Mutating a nanobody against a polyhydroxyalkanoic acid system protein

The target is a polyhydroxyalkanoic acid system protein from Pseudomonadota, possibly a single domain of it: MATIPFDVPHSLGRDEARARIQAGLPKLAEHIPGGGTVSDHWTGTDALTLTIIAMGQSVEAKMDIEDTRIAGTVKVPMMLSMMSGPIADFVKTSAEKMLAKPAA

The starting nanobody, numbered sequentially along the chain: EVQLVESGGGLVQPGGSLRLSCAASGFLSDKYLLSWVRQAPGKGLEWVSYILLEIDLPNYADSVKGRFTISRDNSKNTLYLQMNSLRAEDTASYYCARGPLFGFKSGVWGQGTLVTVSS

Structure prediction before any mutation:
């Protein structure tokens, strides 16, 4: 397992950031390059675990939603270790896009 | 069916530049990852650079940031890697590849082009 930290700053406040992330989760799978599925599990009010599954492999992303940032990690299986950078970038960029789009 | 053919490799002195080309024979879908991957002699595969085609977002390994630039020309269906300030450690076979993010090794790979950086 490779564990890659990431950080997404924002000025939304915790409640708005949480609402935007929750609103964006149903569409996340549509943006996975080459396809996949996403399972989300909230481990606390502001703590989220995503399991992203594609091609028989799974990647775990954990996010703590804070007042001025999202602090997170991506755990990448060793079979995917060459792609750990691109995978972590996908997760970080997806979070950035969700925070940029107001909750419906 | 997509086929990828790399070109532009060769022998170059340290500090020199090369531009690698990756010509695709099929349509490059916006829903896939395009990347450059290299393998130095006796070493494993090392990710060099990629572009997320859907949003045209390039990224680079730390070892090449500031020296290499990935780009594409959609009218010519071609991916490029501009390599500047080359170092001996950049010596490798360079592969162009297209695939899904999570099954990238099972995607479409070119045959590679050799870059040798030597005095």
């Amino acid at each position: 397992m490779a564990t890659i930290p990431f950080d997404v700053p924002h000025s939304l406040g915790r409640d708005e950031a949480r609402a935007r992330i929750q609103a964006g989760l149903p569409k996340l799978a549509e943006h996975i390059p080459g396809g996949g599925t996403v399972s989300d599990h909230w481990t606390g009010t502001d703590a989220l675990t995503l399991t992203i599954i594609a091609m028989g492999q799974s990647v775990e992303a954990k996010m703590d939603i804070e007042d001025t940032r999202i602090a997170g990690t991506v755990k990448v299986p060793m079979m995917l270790s060459m792609m750990s950078g691109p995978i972590a970038d996908f997760v970080k960029t997806s979070a950035e896009k969700m925070l940029a789009k107001p909750a419906a | 069916e997509v086929q990828l053919v790399e070109s532009g490799g060769g022998l170059v002195q340290p500090g020199g530049s090369l531009r690698l080309s990756c010509a695709a024979s099929g349509f490059l879908s916006d829903k896939y990852l395009l990347s450059w991957v290299r393998q130095a002699p006796g070493k494993g595969l090392e990710w060099v650079s990629y572009i997320l085609l859907e949003i045209d977002l390039p990224n680079y390994a730390d070892s090449v940031k500031g020296r290499f630039t990935i780009s594409r020309d959609n009218s010519k269906n071609t991916l490029y890697l501009q390599m500047n300030s080359l170092r001996a450690e950049d010596t490798a076979s360079y592969y162009c590849a297209r695939g899904p993010l999570f099954g990238f090794k099972s995607g479409v790979w070119g045959q590679g082009t050799l870059v040798t950086v030597s005095s």

Every structure and effect here comes from computational prediction, and none has been confirmed by experiment.

The first mutant, K31E+L57V+G103T, is predicted to be deleterious. It reverses a charge in CDR1 and puts β-branched side chains in CDR2 and CDR3. Neither it nor the starting nanobody docks convincingly, so contacts cannot explain the drop. The start remains the incumbent, the best design so far.

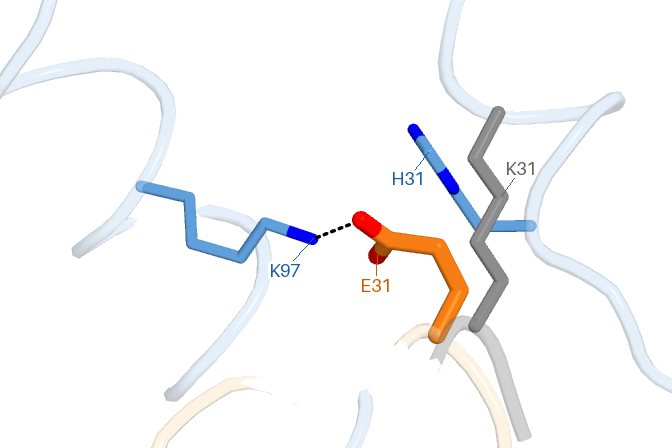
K31E near target H31 and K97, with the old binder laid onto the new pose, the old side chain gray, the new one orange and target residues blue. Dashes in these pictures mark polar contacts in a single prediction; the text counts only contacts that most of the models share.

I55L+L57P, both in CDR2, is also predicted to be deleterious. Proline restricts the backbone and removes an amide hydrogen, but with no reliable pose that is only a possible cause.

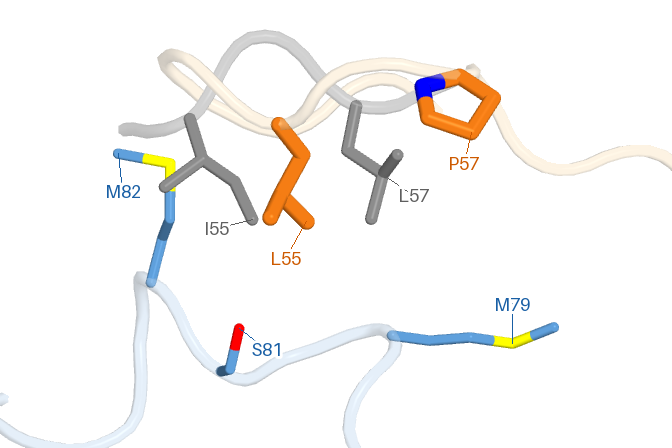
I55L and L57P near target M79, S81 and M82, with the old binder laid onto the new pose.

For L53Q+P100G, the prediction is neutral. Making CDR2 more polar and CDR3 more flexible leaves the docking uncertain, and the incumbent stays.

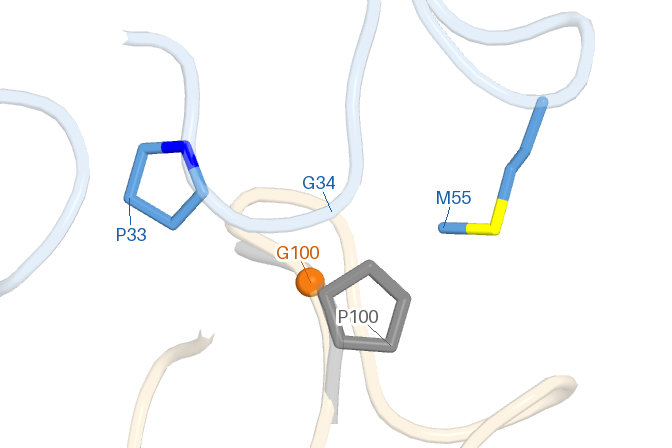
P100G with target P33, G34 and M55.

Y32P+P100L is predicted to be deleterious. CDR1 trades an aromatic ring for proline while CDR3 loses its proline, and there is still no dependable interface to interpret.

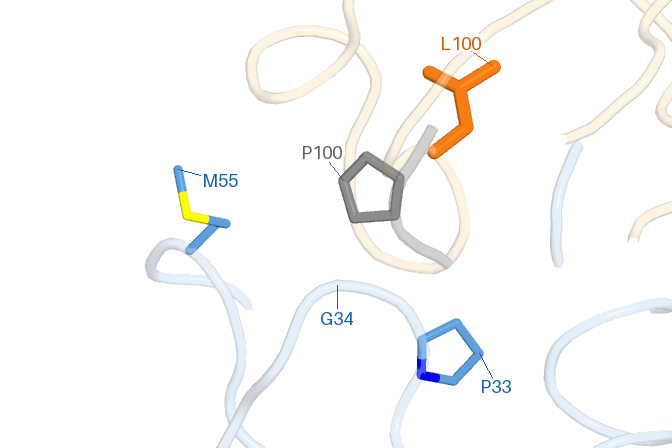
P100L with target P33, G34 and M55.

L101S+F104I comes out deleterious in the prediction. Both mutations remove hydrophobic surface from CDR3, though the unresolved pose hides whether that is why.

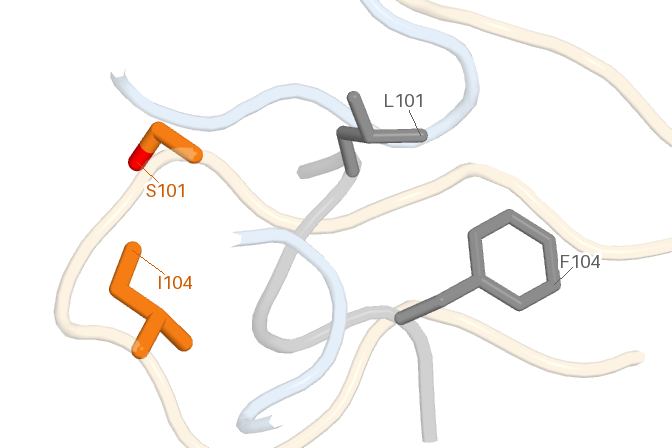
L101S and F104I, with the old binder laid onto the new pose and no target residue close enough to draw.

With L101I+G103Y, the predicted effect is again deleterious. Moving a side-chain branch and replacing glycine with a bulky ring does not settle CDR3 on the target, so the starting sequence stands.

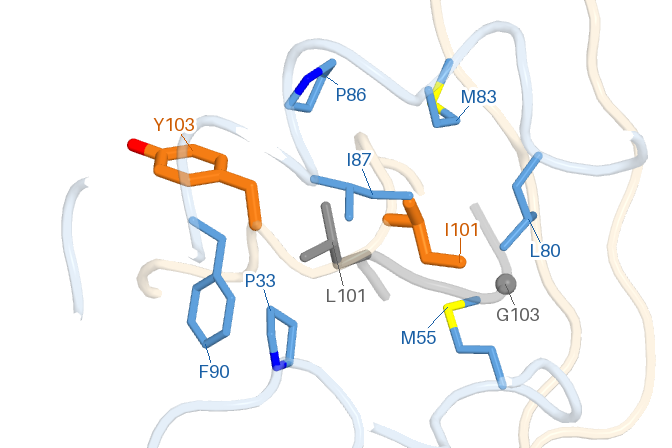
L101I and G103Y with target P33, M55, L80, M83, P86, I87 and F90.

E54S+G99M is predicted to be strongly beneficial, and a credible pose appears. In CDR2, S54 rests against target H31 and hydrogen-bonds to its backbone. In CDR3, M99 lies against target M83. A small hydroxyl side chain can approach a backbone closely, and a flexible methionine offers nonpolar surface that glycine lacks. Either mutation or both could be responsible, and both pass into the new incumbent.

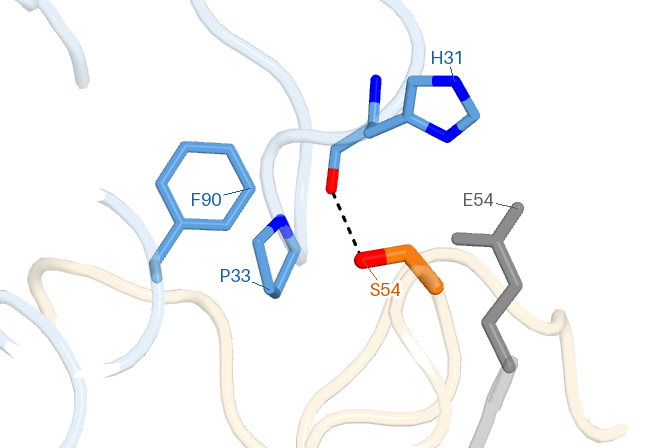
E54S with target H31, P33 and F90.

M99I+G103V is predicted to be strongly deleterious, and the pose becomes unreliable again. In the incumbent, M99 meets target M83 while G103 only grazes target M55 and M83. Isoleucine may lack methionine's reach, or valine may crowd the loop or forbid a conformation open to glycine. The nanobody keeps M99 and G103.

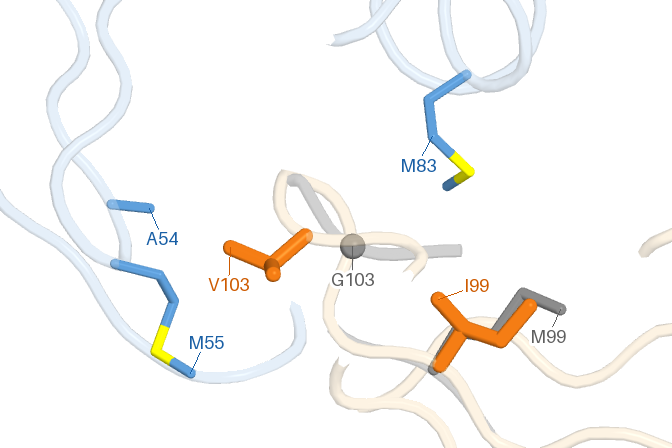
G103V and M99I with target A54, M55 and M83.

The prediction for L57Y+N59A is beneficial. Nanobody L57 lay against target D89, and the larger tyrosine extends to T93 on the same helix. A59 gives up the asparagine's hydrogen bond to target D89 and hardly reaches it. Meanwhile, nanobody Y50 gains a hydrogen bond to the backbone of target G85, and nanobody I55 settles against target H31. A better seating of CDR2 may therefore outweigh the lost bond. This mutant becomes the incumbent.

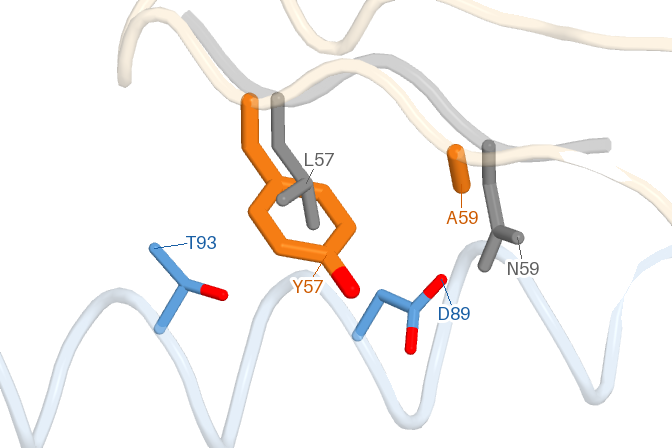
L57Y and N59A with target D89 and T93.

L53E+Y57L+P58F is predicted to be beneficial too. The restored L57 covers both target D89 and T93, so that contact does not need tyrosine. Nanobody positions 53 and 58 make no persistent target contact before or after, which suggests that any effect they have is indirect, perhaps through the shape of CDR2.

Around them, nanobody L33 and L52 now meet target P33, L52 leaves target D89, and S54 bonds to the side chain of target H31 instead of its backbone. A backbone hydrogen bond between nanobody K31 and target G34 disappears. A proline ring is a more natural partner for leucine than a carboxylate is, which may contribute to the gain. All three mutations are carried forward.

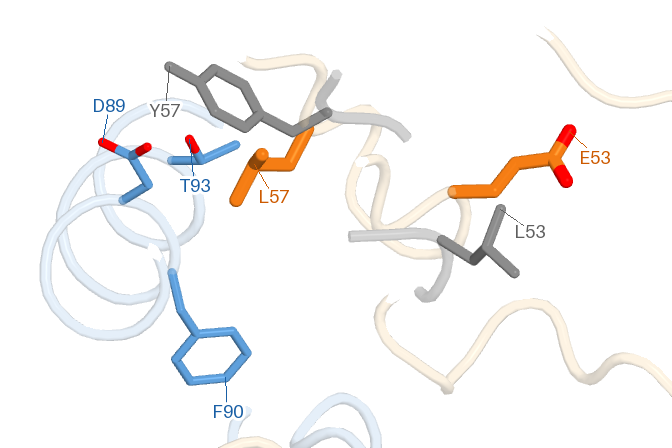
Y57L and L53E with target D89, F90 and T93.

S54E+P100G+F104P is predicted to be strongly deleterious, although many contacts survive. E54 still hydrogen-bonds to target H31, and P104 touches target M82 and M83 as the phenylalanine did. G100 loses the proline's contact with target M55 and only skims target P33, G34 and M83. Nanobody K31 regains its backbone bond to target G34, and framework L45 reaches target M82, without rescuing the mutant.

Less nonpolar surface against the methionines and altered CDR3 geometry are plausible costs. P100G was part of a neutral mutant earlier, but that design had no defined interface to lose.

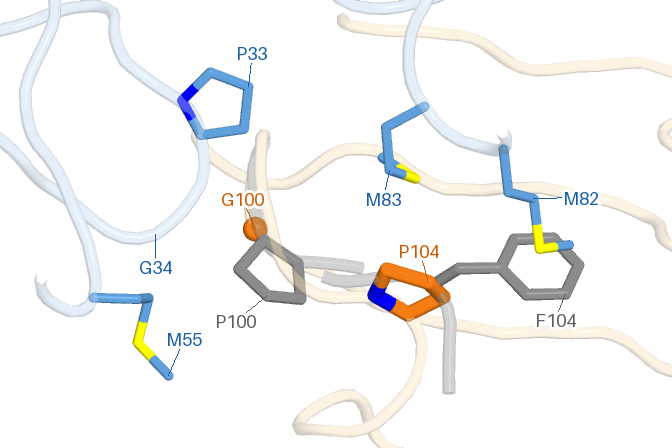
P100G and F104P with target P33, G34, M55, M82 and M83.

For K31Y+Y50R+I55E, the predicted effect is strongly deleterious, with no trustworthy pose left. Nanobody K31 only brushed target E30, H31 and P33, but the other two residues were well engaged. Y50 lay against target P86 and D89, hydrogen-bonding to D89 and the G85 backbone, while I55 sat against target H31, F90 and T93. Arginine might pair with the aspartate but would not reproduce tyrosine's fit, and glutamate brings a charge next to a phenyl ring. Either could unseat CDR2.

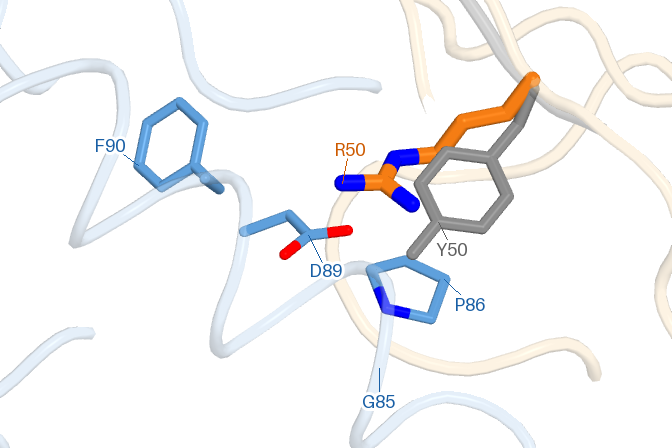
Y50R with target G85, P86, D89 and F90, the mutant laid onto the earlier design's pose.

Y50E+F102L is likewise predicted to be strongly deleterious. E50 still touches target P86, but loses the tyrosine's hydrogen bonds and puts a negative charge beside target D89. In CDR3, F102 filled a largely hydrophobic site formed by target I52, I53, A54, Q57, S58, V59, L80 and I87, and the smaller leucine no longer reaches S58 or L80. Framework W47 also loses its hydrogen bond to the backbone of target M82, although nanobody L45 gains contact with that residue. Charge repulsion and an underfilled site are both reasonable explanations.

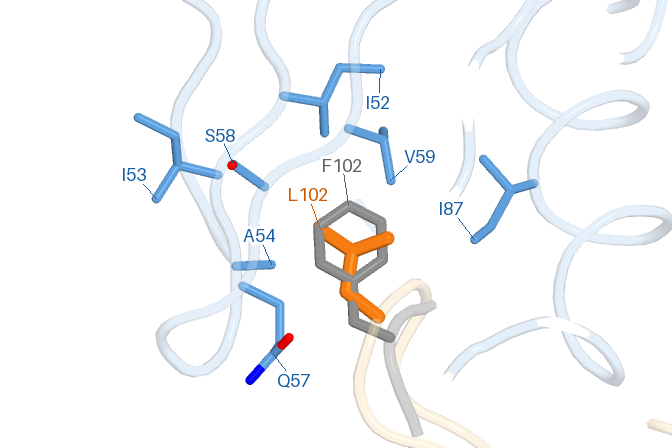
F102L with target I52, I53, A54, Q57, S58, V59 and I87.

Y32S+L52F+I55S comes out strongly deleterious in the prediction. Nanobody position 32 goes from no lasting contact to a glancing one with target P33 and G34. F52 keeps the leucine's contacts with target P33 and F90 and adds D89, whereas S55 loses the isoleucine's hold on target H31, F90 and T93.

The hydrogen bonds from nanobody Y50 to target G85 and from S54 to target H31 also go, as does the contact of F102 with target S58. New contacts from nanobody K31 and P100 to target G34, and from L101 to target P86, do not compensate. A gap at 55 or extra bulk at 52 may be shifting the whole interface.

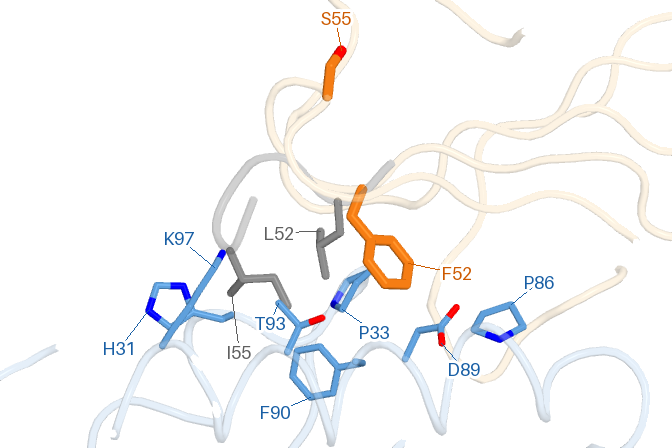
L52F and I55S with target H31, P33, P86, D89, F90, T93 and K97.

K31W+Y50K is predicted to be strongly deleterious and leaves the docking undefined. As with arginine, a positive charge at nanobody position 50 does not rescue the design, despite target D89 nearby. Losing the tyrosine's ring and hydroxyl is a likely cause, but both mutants also put a large aromatic residue at nanobody position 31, so the effects cannot be separated.

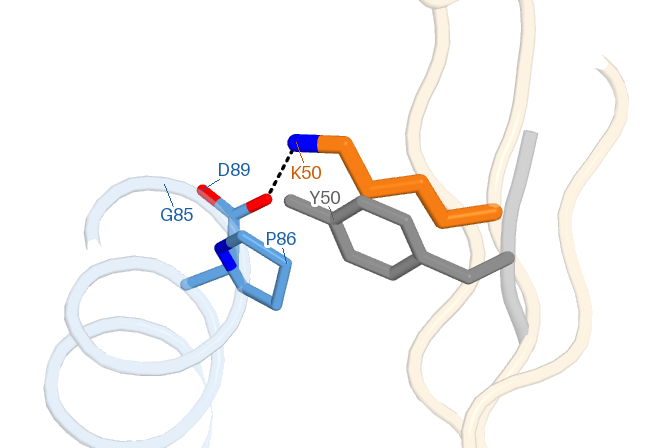
Y50K with target G85, P86 and D89.

The prediction for Y32L+I55Q is strongly deleterious. L32 makes only fleeting contact with target P33 and G34. Q55 stays against target F90 and T93 and adds a hydrogen bond to target S94, but leaves H31. Nanobody L33 and L52 both lose target P33, L52 returns to target D89, and S54 switches back to the backbone of target H31. This reverses much of the rearrangement seen with L53E+Y57L+P58F, suggesting that the extra hydrogen bond is worth less than the packing lost. Y32 might also support the loops without touching the target.

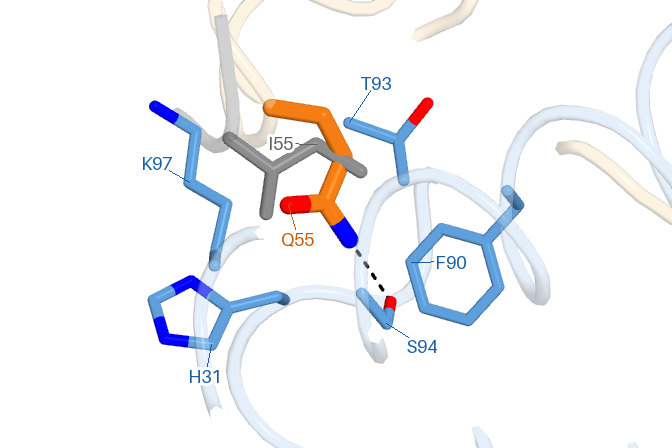
I55Q with target H31, F90, T93, S94 and K97.

The best design overall is the incumbent established by L53E+Y57L+P58F. It differs from the start by L53E+E54S+P58F+N59A+G99M and has a confidently modelled interface, with far better predicted binding: EVQLVESGGGLVQPGGSLRLSCAASGFLSDKYLLSWVRQAPGKGLEWVSYILESIDLFAYADSVKGRFTISRDNSKNTLYLQMNSLRAEDTASYYCARMPLFGFKSGVWGQGTLVTVSS

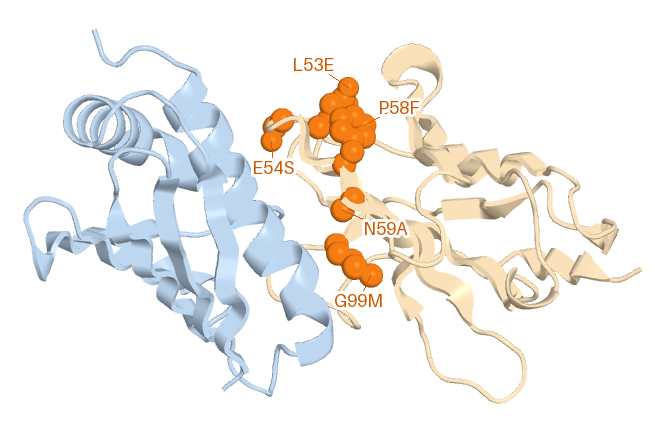
The whole final complex, with the target pale blue, the nanobody pale orange and side chains that differ from the start as orange spheres.

Against this target, the predictions favor a hydrophobic CDR3. They keep a large aromatic residue, F102, in the site between the target's strands and its L80 and I87. Nanobody L101 lies against target I32, P33, I87 and F90, with a backbone hydrogen bond to P33. Nanobody M99, P100 and F104 cover target M55, M82 and M83, and position 103 stays glycine.

Along the target helix that carries D89, the predictions favor Y50 for its combined packing and hydrogen bonding, supported by framework W47 against target M83 and P86. Aliphatic side chains at nanobody L33, L52, I55 and L57 cover target P33, F90 and T93. Polar contacts complete the interface, with nanobody S54 bonding to target H31 and nanobody D56 forming a salt bridge with target K97.

The predictions disfavor mutants with either charge at nanobody position 50, polar side chains at 55, smaller residues at 102 or 104, or bulk at 103. Every mutation was tested alongside others, so these preferences are inferences from combinations.